# Mutating an antibody against the helix and strand surface of HypA

The binder covers a patch of the hydrogenase maturation factor HypA where a helix lies beside a strand. The helix offers acidic side chains, the strand offers backbone groups for hydrogen bonding, and both contribute hydrophobic surface. This HypA comes from the Bacteroidota/Chlorobiota group, and the binder is an antibody Fv.

Target: MHELSIAEQILDIANEYSERENVKAVQEIELEIGSLSGIEVDALTFALDVVTKNTVLHNAKVTIIDVPARARCESCSHEFLLEDFFSPCPECGAFQTETIQGQELRVKSLIVNDG

Starting design: VH: EVQLVESGGGLVQPGGSLRLSCAASGFTFSLYSDNWVRQAPGKGLEWVGEIRYSVNSYTTHYAESVKGRFTISRDDSKNSLYLQMNSLKTEDTAVYYCARIDLLGLDINNNRGEDDPWGQGTTVTVSS VL: DIVMTQTPLSLSVTPGQPASISCKSSQSLQRRKRFTYLNWVLQKPGQSPQRLIYEASNRDSGVPDRFSGSGSGTDFTLKISRVEAEDVGVYYCMQYLKYLTFGQGTKLEIK

Structure prediction before any mutation:
């Protein structure tokens, strides 16, 4: 999936919300992006600048919330920070781990002024 | 992962009052609605009301059958939702659930597994 | 208010056979082509409701692929390609475009 396509999907969400809530303009959008989401934040930011011109997001402040990856060991239940998908549990050495966060790619919030 | 736990159900006489609580835990989106849904014995699900974030404020809405008698509130410091039930009637007898609906619903990168959680329910019996 | 109508209200199915549940809304639940405000909720015996399908066609995590949702606008369908014993319960369609409204429920039993 291409960062431009992701930016277009983010705009679709903002448009739908604005229509349902009768909002003229969005002041701020917060995005949660996991460190393991595969998204290049600089590329997404650039794509958003291009896609949002003359839209409800035109002058919106874009806030990127980085979500560090975390895993839970399936053997000992230890939770730890995860730098890549293949790290073993630092407590017991097991490779059976479940990623519990760090793959997020979502709109966390929209901030608006009008009712 | 968001979890919801209801409490405060019990036996009360017609005309009485009861306050239900719903404690939320875990991470959640900032744009959602919290809902009370009830189920009378042997019946289907019936929406009671909501509290949601809309246009920089929380707003509440109620089913016509409870309007004026029930009040939904929240305490952000405790991550808790409340249902104050006044002037209770026998037809209010039900299991009461809290449920959270993600208003944005975005899953761009196949981050599937975010759910709209439901609590386990708490029973309210209105009987003389 | 948006009225949700489910058919049938009861199903008795031989294990391994398909099942199909229809849900109709009094208003379109689809906005801007890609937003569909329809979920399917399953209440197993003695349990609280839980989401099964979101946005008409997307399975929740852990939901077997024998479940599929389809439909758009006002007409929606939940299909189970091969019913199993653990599928028993009451299935509700639920709209969340304007507040929450539920269908009457479809009770699925094993024959």
């Amino acid at each position: 999936m291409h960062e431009l396509s992701i930016a277009e999907q983010i705009l679709d969400i903002a448009n739908e919300y604005s229509e349902r809530e009768n909002v003229k303009a969005v002041q701020e959008i917060e995005l949660e992006i996991g460190s393991l989401s595969g998204i290049e934040v600089d590329a997404l930011t650039f794509a958003l600048d291009v896609v949002t011109k003359n839209t409800v997001l035109h002058n919106a402040k874009v806030t990127i919330i980085d979500v560090p990856a975390r895993a839970r060991c399936e053997s000992c239940s230890h939770e730890f920070l995860l730098e890549d998908f293949f790290s073993p549990c630092p407590e017991c050495g097991a490779f059976q781990t479940e990623t519990i966060q760090g793959q997020e790619l979502r709109v966390k919030s929209l901030i608006v002024n009008d009712g | 992962e968001v979890q919801l736990v209801e409490s405060g159900g019990g036996l009360v006489q017609p005309g009485g009052s009861l306050r239900l609580s719903c404690a939320a835990s875990g991470f959640t989106f900032s744009l959602y609605s919290d809902n009370w849904v009830r189920q009378a014995p042997g019946k289907g699900l019936e929406w009671v009301g909501e509290i949601r974030y809309s246009v920089n404020s929380y707003t509440t809405h109620y089913a016509e059958s409870v309007k004026g008698r029930f009040t939904i509130s929240r305490d952000d410091s405790k991550n808790s939702l409340y249902l104050q039930m006044n002037s209770l009637k026998t037809e209010d007898t039900a299991v009461y659930y809290c449920a959270r609906i993600d208003l944005l619903g975005l899953d761009i990168n196949n981050n599937r597994g975010e759910d709209d959680p439901w609590g386990q329910g708490t029973t309210v019996t209105v009987s003389s | 208010d948006i009225v949700m109508t489910q058919t049938p209200l009861s199903l008795s199915v031989t294990p391994g056979q398909p099942a199909s549940i229809s849900c109709k809304s009094s208003q379109s639940l689809q906005r801007r082509k890609r937003f569909t405000y329809l979920n399917w909720v399953l209440q197993k015996p003695g349990q609280s409701p839980q989401r099964l399908i979101y946005e008409a066609s997307n399975r929740d995590s852990g939901v077997p692929d024998r479940f599929s949702g389809s439909g758009s606008g006002t007409d929606f369908t939940l299909k189970i390609s091969r019913v199993e014993a653990e599928d028993v319960g009451v299935y509700y369609c639920m709209q969340y475009l304007k507040y929450l409204t539920f269908g009457q429920g479809t009770k699925l039993e094993i024959k």

All structures and binding outcomes here are computed predictions, with no measurements behind them. Numbering is sequential along each chain. Binder residues are marked heavy or light, and unmarked residues belong to the target.

At the start, light R31, R32 and R34 form salt bridges with the acidic row of target D12, E16 and E19. In CDR-H3, heavy L106 and I108 reach the strand, while heavy R52 and S54 hold target E21. Each variant is made from the running best and compared with it.

## Heavy L103F/I108L

Set against the starting design, heavy L103F/I108L is a stronger predicted binder. Heavy L103 only grazes R20, whereas the larger phenylalanine rests against it. Heavy L108 keeps the isoleucine's contacts with I10 and L105, gives up I6 and Q9, and adds a backbone hydrogen bond with L105. Heavy F29 loses R106.

Either the broader ring or the backbone pairing could explain the gain. Both mutations are carried forward.

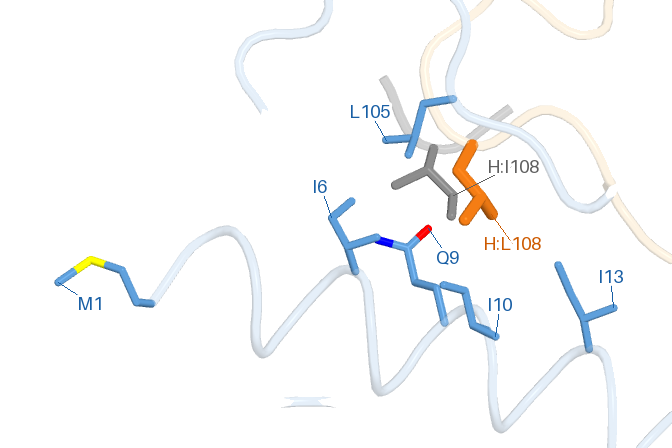
Heavy I108L near target I6, Q9, I10 and L105, with the old side chain gray, the new one orange and the target residues blue. Dashes in these pictures mark polar contacts in a single prediction; a bond that most other predictions lack is treated as absent in the text.

## Heavy V55F/L104K/L106Y

Variant heavy V55F/L104K/L106Y is predicted to lower affinity. Heavy L104 lies against I13, E16 and Y17, but lysine finds no lasting partner. Tyrosine at heavy 106 loses both the packing and the backbone hydrogen bond with V107. Heavy F55 retains V112 but loses a backbone hydrogen bond to Y17.

Disturbed strand pairing is one plausible cause, although the mutations cannot be separated. The running best stands.

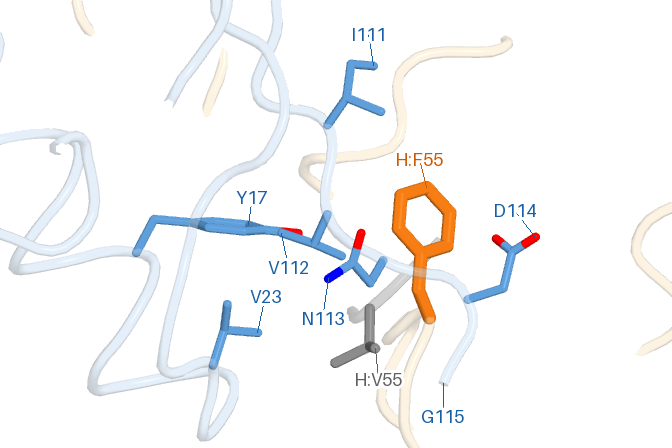
Heavy V55F with target Y17, V112 and D114.

## Heavy F29E/D107F and light R32T

With heavy F29E/D107F and light R32T, the prediction is worse binding. Light R32 forms salt bridges with E16 and E19 and contacts N15, while the short threonine holds none of them. Glutamate at heavy 29 gives up the ring's packing against K108 and S109.

Heavy F107 gains contact with R106, but light R31 also loses its bridge to E19. The combined losses appear to outweigh the new packing, and nothing is kept.

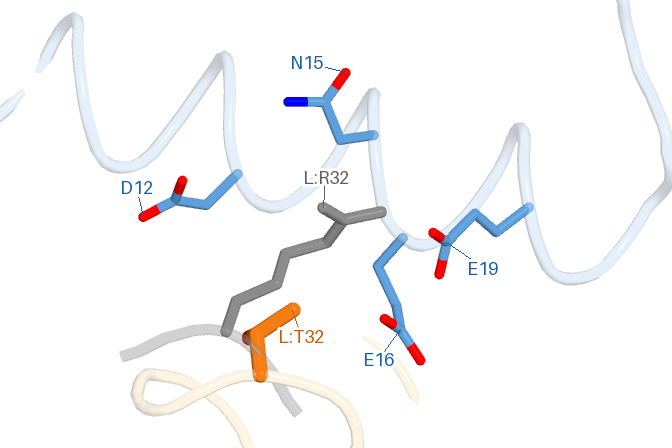
Light R32T with target N15, E16 and E19.

## Heavy N109I and light R34K/Y37F

Against the running best, heavy N109I with light R34K/Y37F is a far weaker predicted binder. Isoleucine at heavy 109 trades a hydrogen bond to the Q103 backbone for packing against S37, I39 and L105. Light F37 still touches E16 but lacks the hydroxyl that bonded to it. Light K34 forms a salt bridge with D12, which the arginine lay against.

Leaving polar groups without partners may cost more than these new contacts return. The variant is dropped.

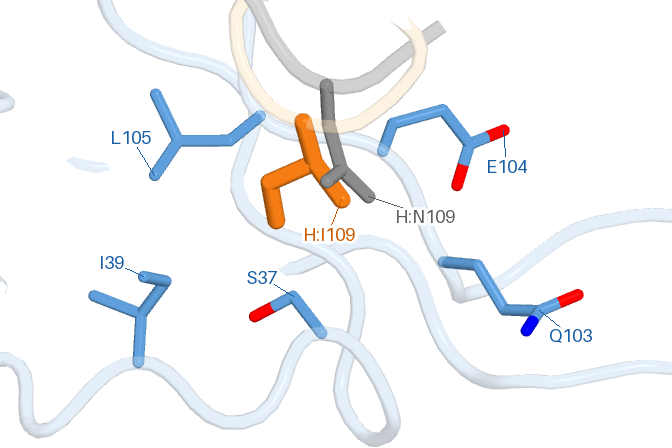
Heavy N109I with target S37, I39, Q103 and L105.

## Heavy R52Y/S54R/L106Y

Variant heavy R52Y/S54R/L106Y is computed to lower affinity sharply. At heavy 52, a salt bridge with E21 becomes a neutral hydrogen bond with added packing. Heavy R54 leaves E21 for Y17 and D114. Heavy Y106 leans on R106 and loses the backbone bond with V107.

That bond has now disappeared in both variants with this tyrosine, suggesting that the ring fits poorly beside the strand. The running best is unchanged.

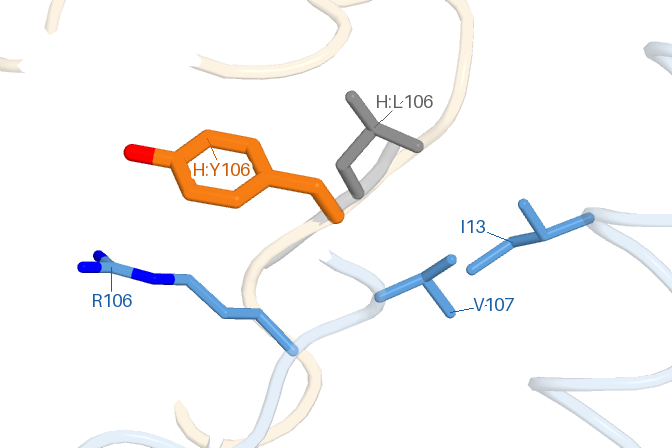
Heavy L106Y with target I13, R106 and V107.

## Heavy S54N/L108V/N109S

For heavy S54N/L108V/N109S, the prediction is much worse binding. Heavy N54 preserves the hydrogen bond to E21. Heavy V108 stays paired with L105 but touches Q9 in place of I10, and heavy S109 rests on L105 without bonding to the Q103 backbone.

Shortening these neighboring side chains may loosen CDR-H3, as heavy L104 also loses I13. None of the mutations is retained.

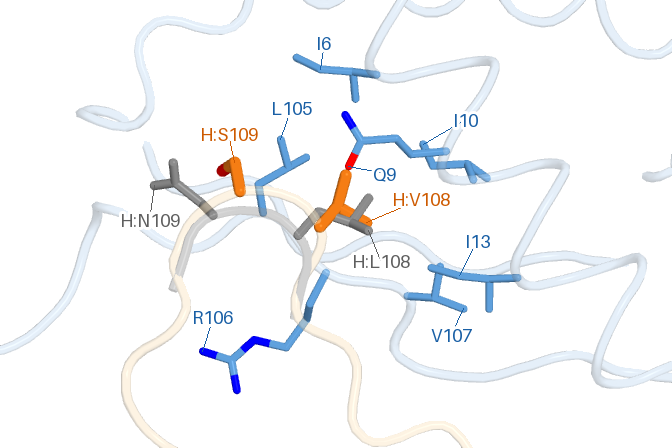
Heavy L108V/N109S with target Q9, I10 and L105.

## Heavy F29G/D34L and light R32N

Set against the running best, heavy F29G/D34L with light R32N is a stronger predicted binder. Glycine at heavy 29 removes packing against K108 and S109, and light N32 replaces the arginine's salt bridges with a hydrogen bond to E16. Heavy 34 has no stable target contact before or after.

The gains appear elsewhere: heavy Y53 meets Y17 and bonds to the L110 backbone, and heavy L108 reaches I6. Direct contacts at the mutated sites do not explain the improvement, so the loops may be settling differently. This becomes the running best.

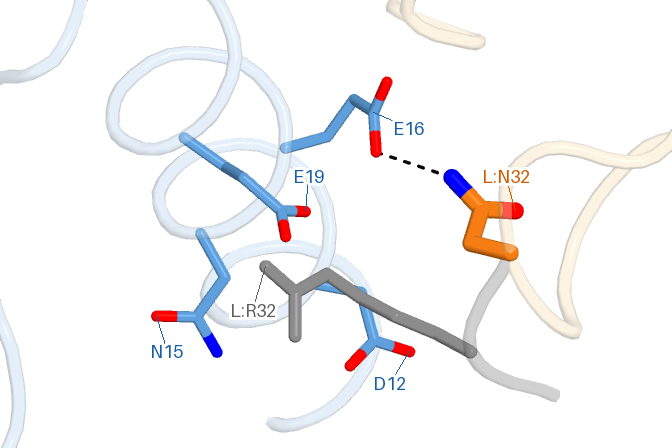
Light R32N with target N15, E16 and E19.

## Heavy D107S and light R34S

The variant with heavy D107S and light R34S is predicted to lower affinity. In the running best, heavy D107 forms a salt bridge with R106, and light R34 forms one with D12. The short, uncharged serines sustain neither, and heavy N109 also loses its bond to Q103.

Lost charge pairing is a likely cause, though the share of each site is unknown. Both mutations are discarded.

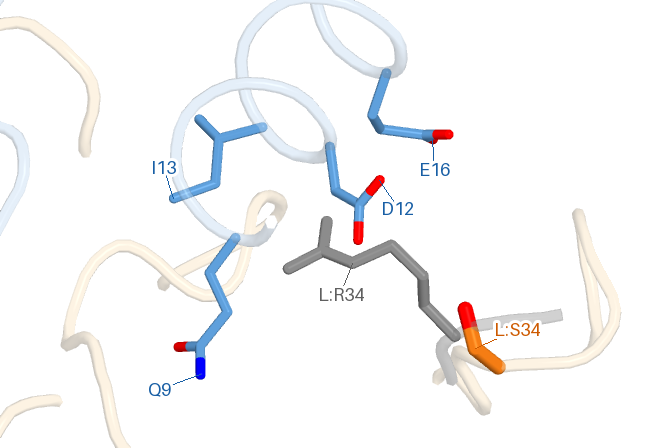
Light R34S with target Q9, D12, I13 and E16.

## Heavy D107S/L108H and light R31Y

With heavy D107S/L108H and light R31Y, expected binding is far worse. The complex cannot be modelled reliably, so only the old contacts can be described. Heavy L108 sits among I6, Q9, I10 and L105, heavy D107 pairs with R106, and light R31 bridges to E16 and E19.

A polar histidine plausibly suits that largely hydrophobic site poorly, and the other mutations remove complementary charges. The running best stands.

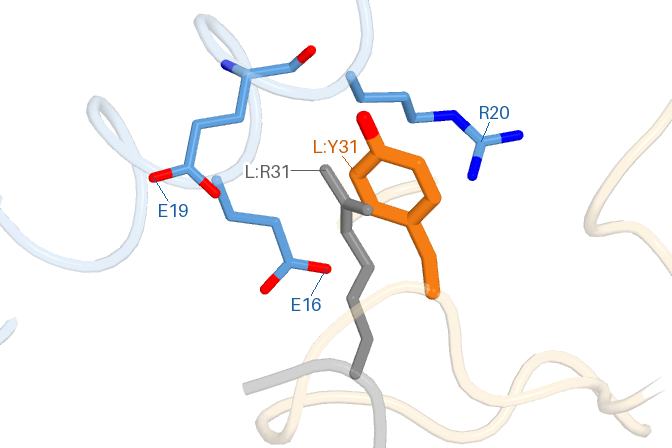
Light R31Y with target E16, E19 and R20.

## Heavy T28D/L104P

Compared with the running best, heavy T28D/L104P is a far weaker predicted binder. Beforehand, heavy T28 hydrogen bonds to target E32, and heavy L104 covers I13, E16 and Y17. The variant's placement on the target is too uncertain to assign new contacts.

Aspartate could repel target E32, and proline restricts the loop's backbone, but this pair cannot establish that either is harmful alone. The variant is set aside.

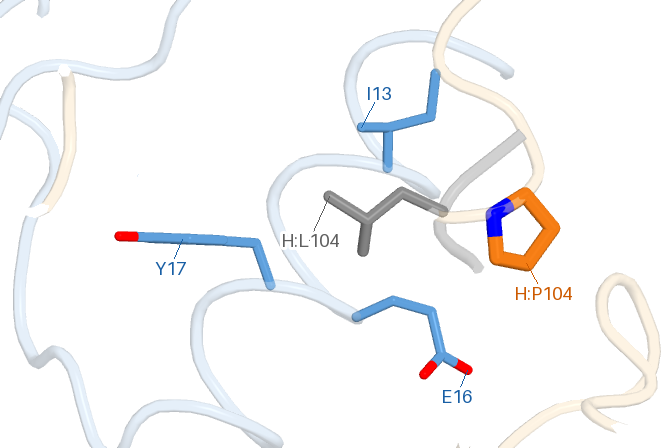
Heavy L104P with target I13, E16 and Y17.

## Heavy G29S/S54K

Variant heavy G29S/S54K is predicted to leave affinity about the same. Heavy S29 adds a hydrogen bond to the K108 backbone, while heavy K54 lies against E21 without the serine's hydrogen bond. Heavy F27 gains packing with target E32, R106 and K108, and heavy L108 loses I6.

Gains and losses seem to cancel, and the running best is retained.

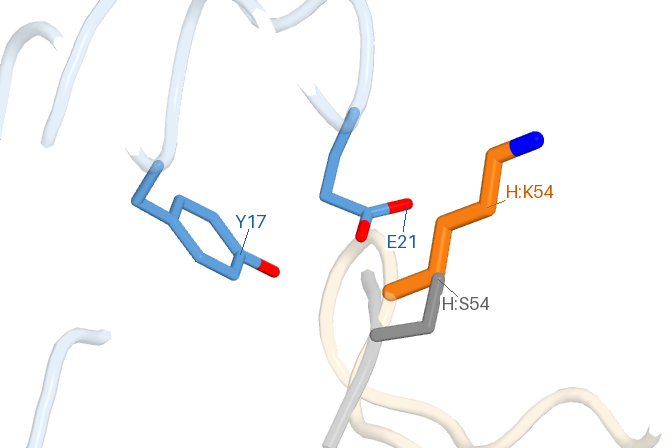
Heavy S54K with target Y17 and E21.

## Heavy S30N/L104P

For heavy S30N/L104P, the prediction is better binding. Heavy S30 only brushes the strand, whereas heavy N30 pairs backbone to backbone with K108, packs against S109, and hydrogen bonds to S109 and the L110 backbone. Heavy L31 gains Y17 and V107. Heavy P104 gives up the leucine's helix contacts.

A firmer hold on the strand may outweigh that loss. Proline at heavy 104 is evidently tolerated here, which suggests that its earlier failure depended on its partner mutation. Both mutations are carried forward.

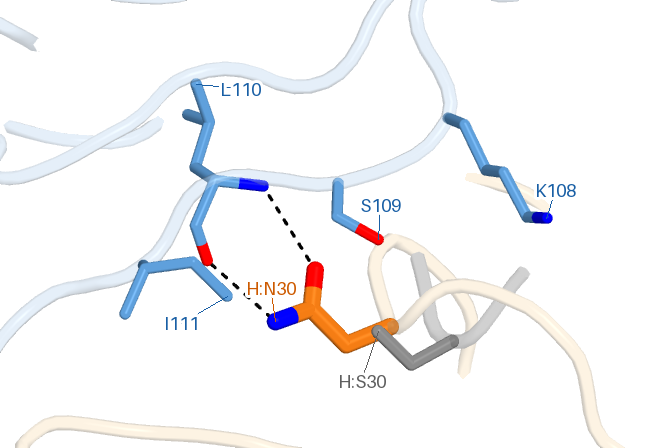
Heavy S30N with target K108, S109 and L110.

## Light R31Q/F35I

Set against the running best, light R31Q/F35I is a weaker predicted binder. Neutral glutamine cannot keep the arginine's salt bridges with E16 and E19. The ring of light F35 spans D12, I13 and E16, while isoleucine reaches only E16.

Reduced charge pairing and helix coverage probably contribute, and heavy N30 also loses its bonds with K108 and S109. Neither mutation is kept.

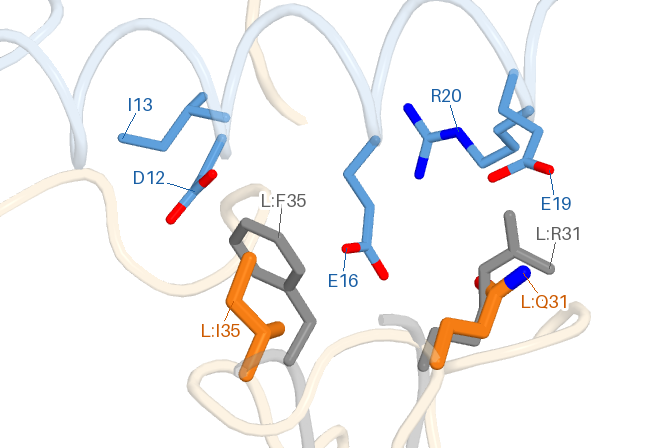
Light R31Q/F35I with target D12, I13, E16 and E19.

## Heavy S54K/D107N

Variant heavy S54K/D107N is computed to roughly preserve affinity. Lysine at heavy 54 again loses the hydrogen bond to E21, suggesting that this bond is dispensable. Heavy D107 only skims L105 and R106 in the current running best, and asparagine does likewise, so removing the charge breaks no steady salt bridge. The running best stays as it is.

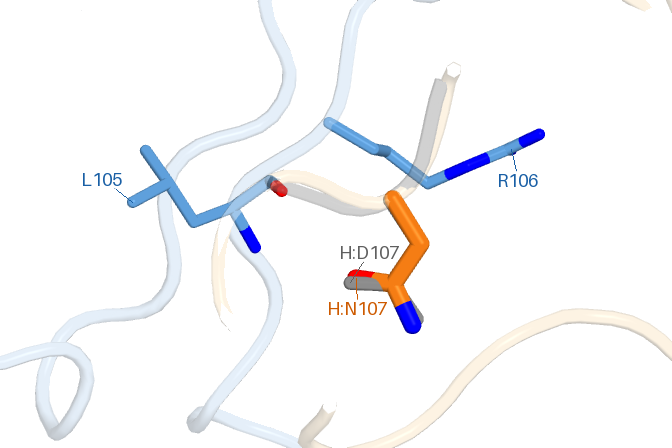
Heavy D107N with target L105 and R106.

## Heavy N30S/L106P

With heavy N30S/L106P, expected binding is much worse. Serine at heavy 30 keeps only the bond to the L110 backbone. Heavy P106 retains a backbone hydrogen bond with V107 but loses the leucine's packing against I13 and R106. Heavy N56 also releases V112 and N113.

The hold along the strand appears to weaken in several places, and the V107 bond alone does not rescue it. The variant is dropped.

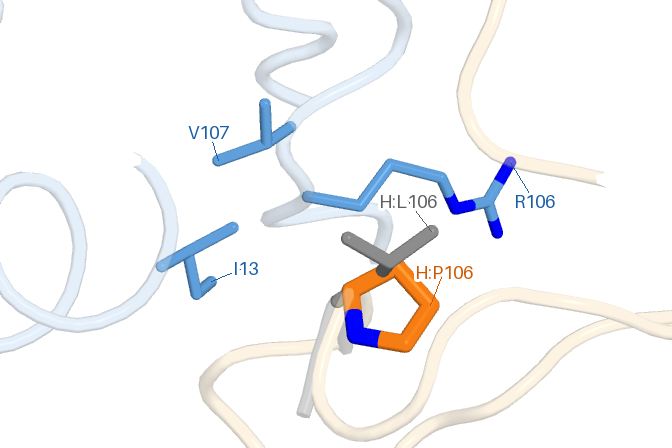
Heavy L106P with target I13, R106 and V107.

## The overall best design

The best design carries heavy F29G/S30N/D34L/L103F/L104P/I108L and light R32N. It is predicted to bind far better than the start, and its interface is modelled with confidence.

Final design: VH: EVQLVESGGGLVQPGGSLRLSCAASGFTGNLYSLNWVRQAPGKGLEWVGEIRYSVNSYTTHYAESVKGRFTISRDDSKNSLYLQMNSLKTEDTAVYYCARIDFPGLDLNNNRGEDDPWGQGTTVTVSS VL: DIVMTQTPLSLSVTPGQPASISCKSSQSLQRNKRFTYLNWVLQKPGQSPQRLIYEASNRDSGVPDRFSGSGSGTDFTLKISRVEAEDVGVYYCMQYLKYLTFGQGTKLEIK

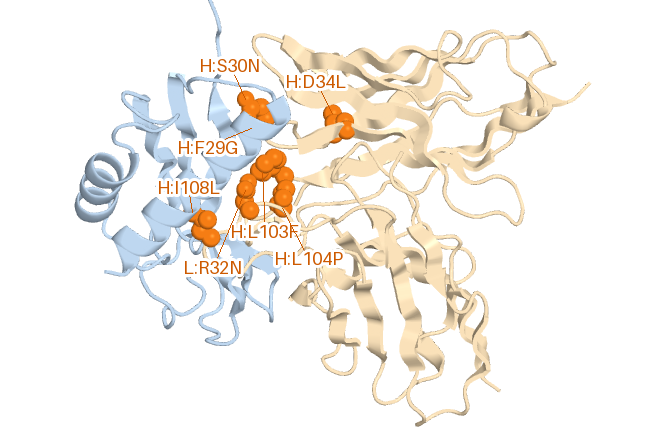
The whole final complex, with the target pale blue, the binder pale orange and side chains that differ from the start as orange spheres.

## What this target wants from a binder

Along the strand and its flanking loops, the predictions favor backbone hydrogen bonds supported by well-fitted side chains. Asparagines at heavy 30, 56 and 109 bond to the backbone around K108, V112 and Q103, respectively. Leucines at heavy 106 and 108 pair with V107 and L105 while reaching the helix isoleucines.

Along the helix, they favor positive charges and aromatic rings. Light R31 faces E16 and E19, light R34 faces D12, and heavy R52 faces E21. Heavy F103 and light F35 cover I13 and E16, and light Y37 adds hydrogen bonds to E16 and R20. There is more latitude at heavy 29, 54 and 104 and at light 32, depending on the accompanying mutations.

The predictions disfavor variants with tyrosine or proline at heavy 106, valine or histidine at heavy 108, a replacement for heavy N109, an acid at heavy 28, or neutral residues at light 31 and 34. Because the mutations come in combinations, each of these preferences remains an inference.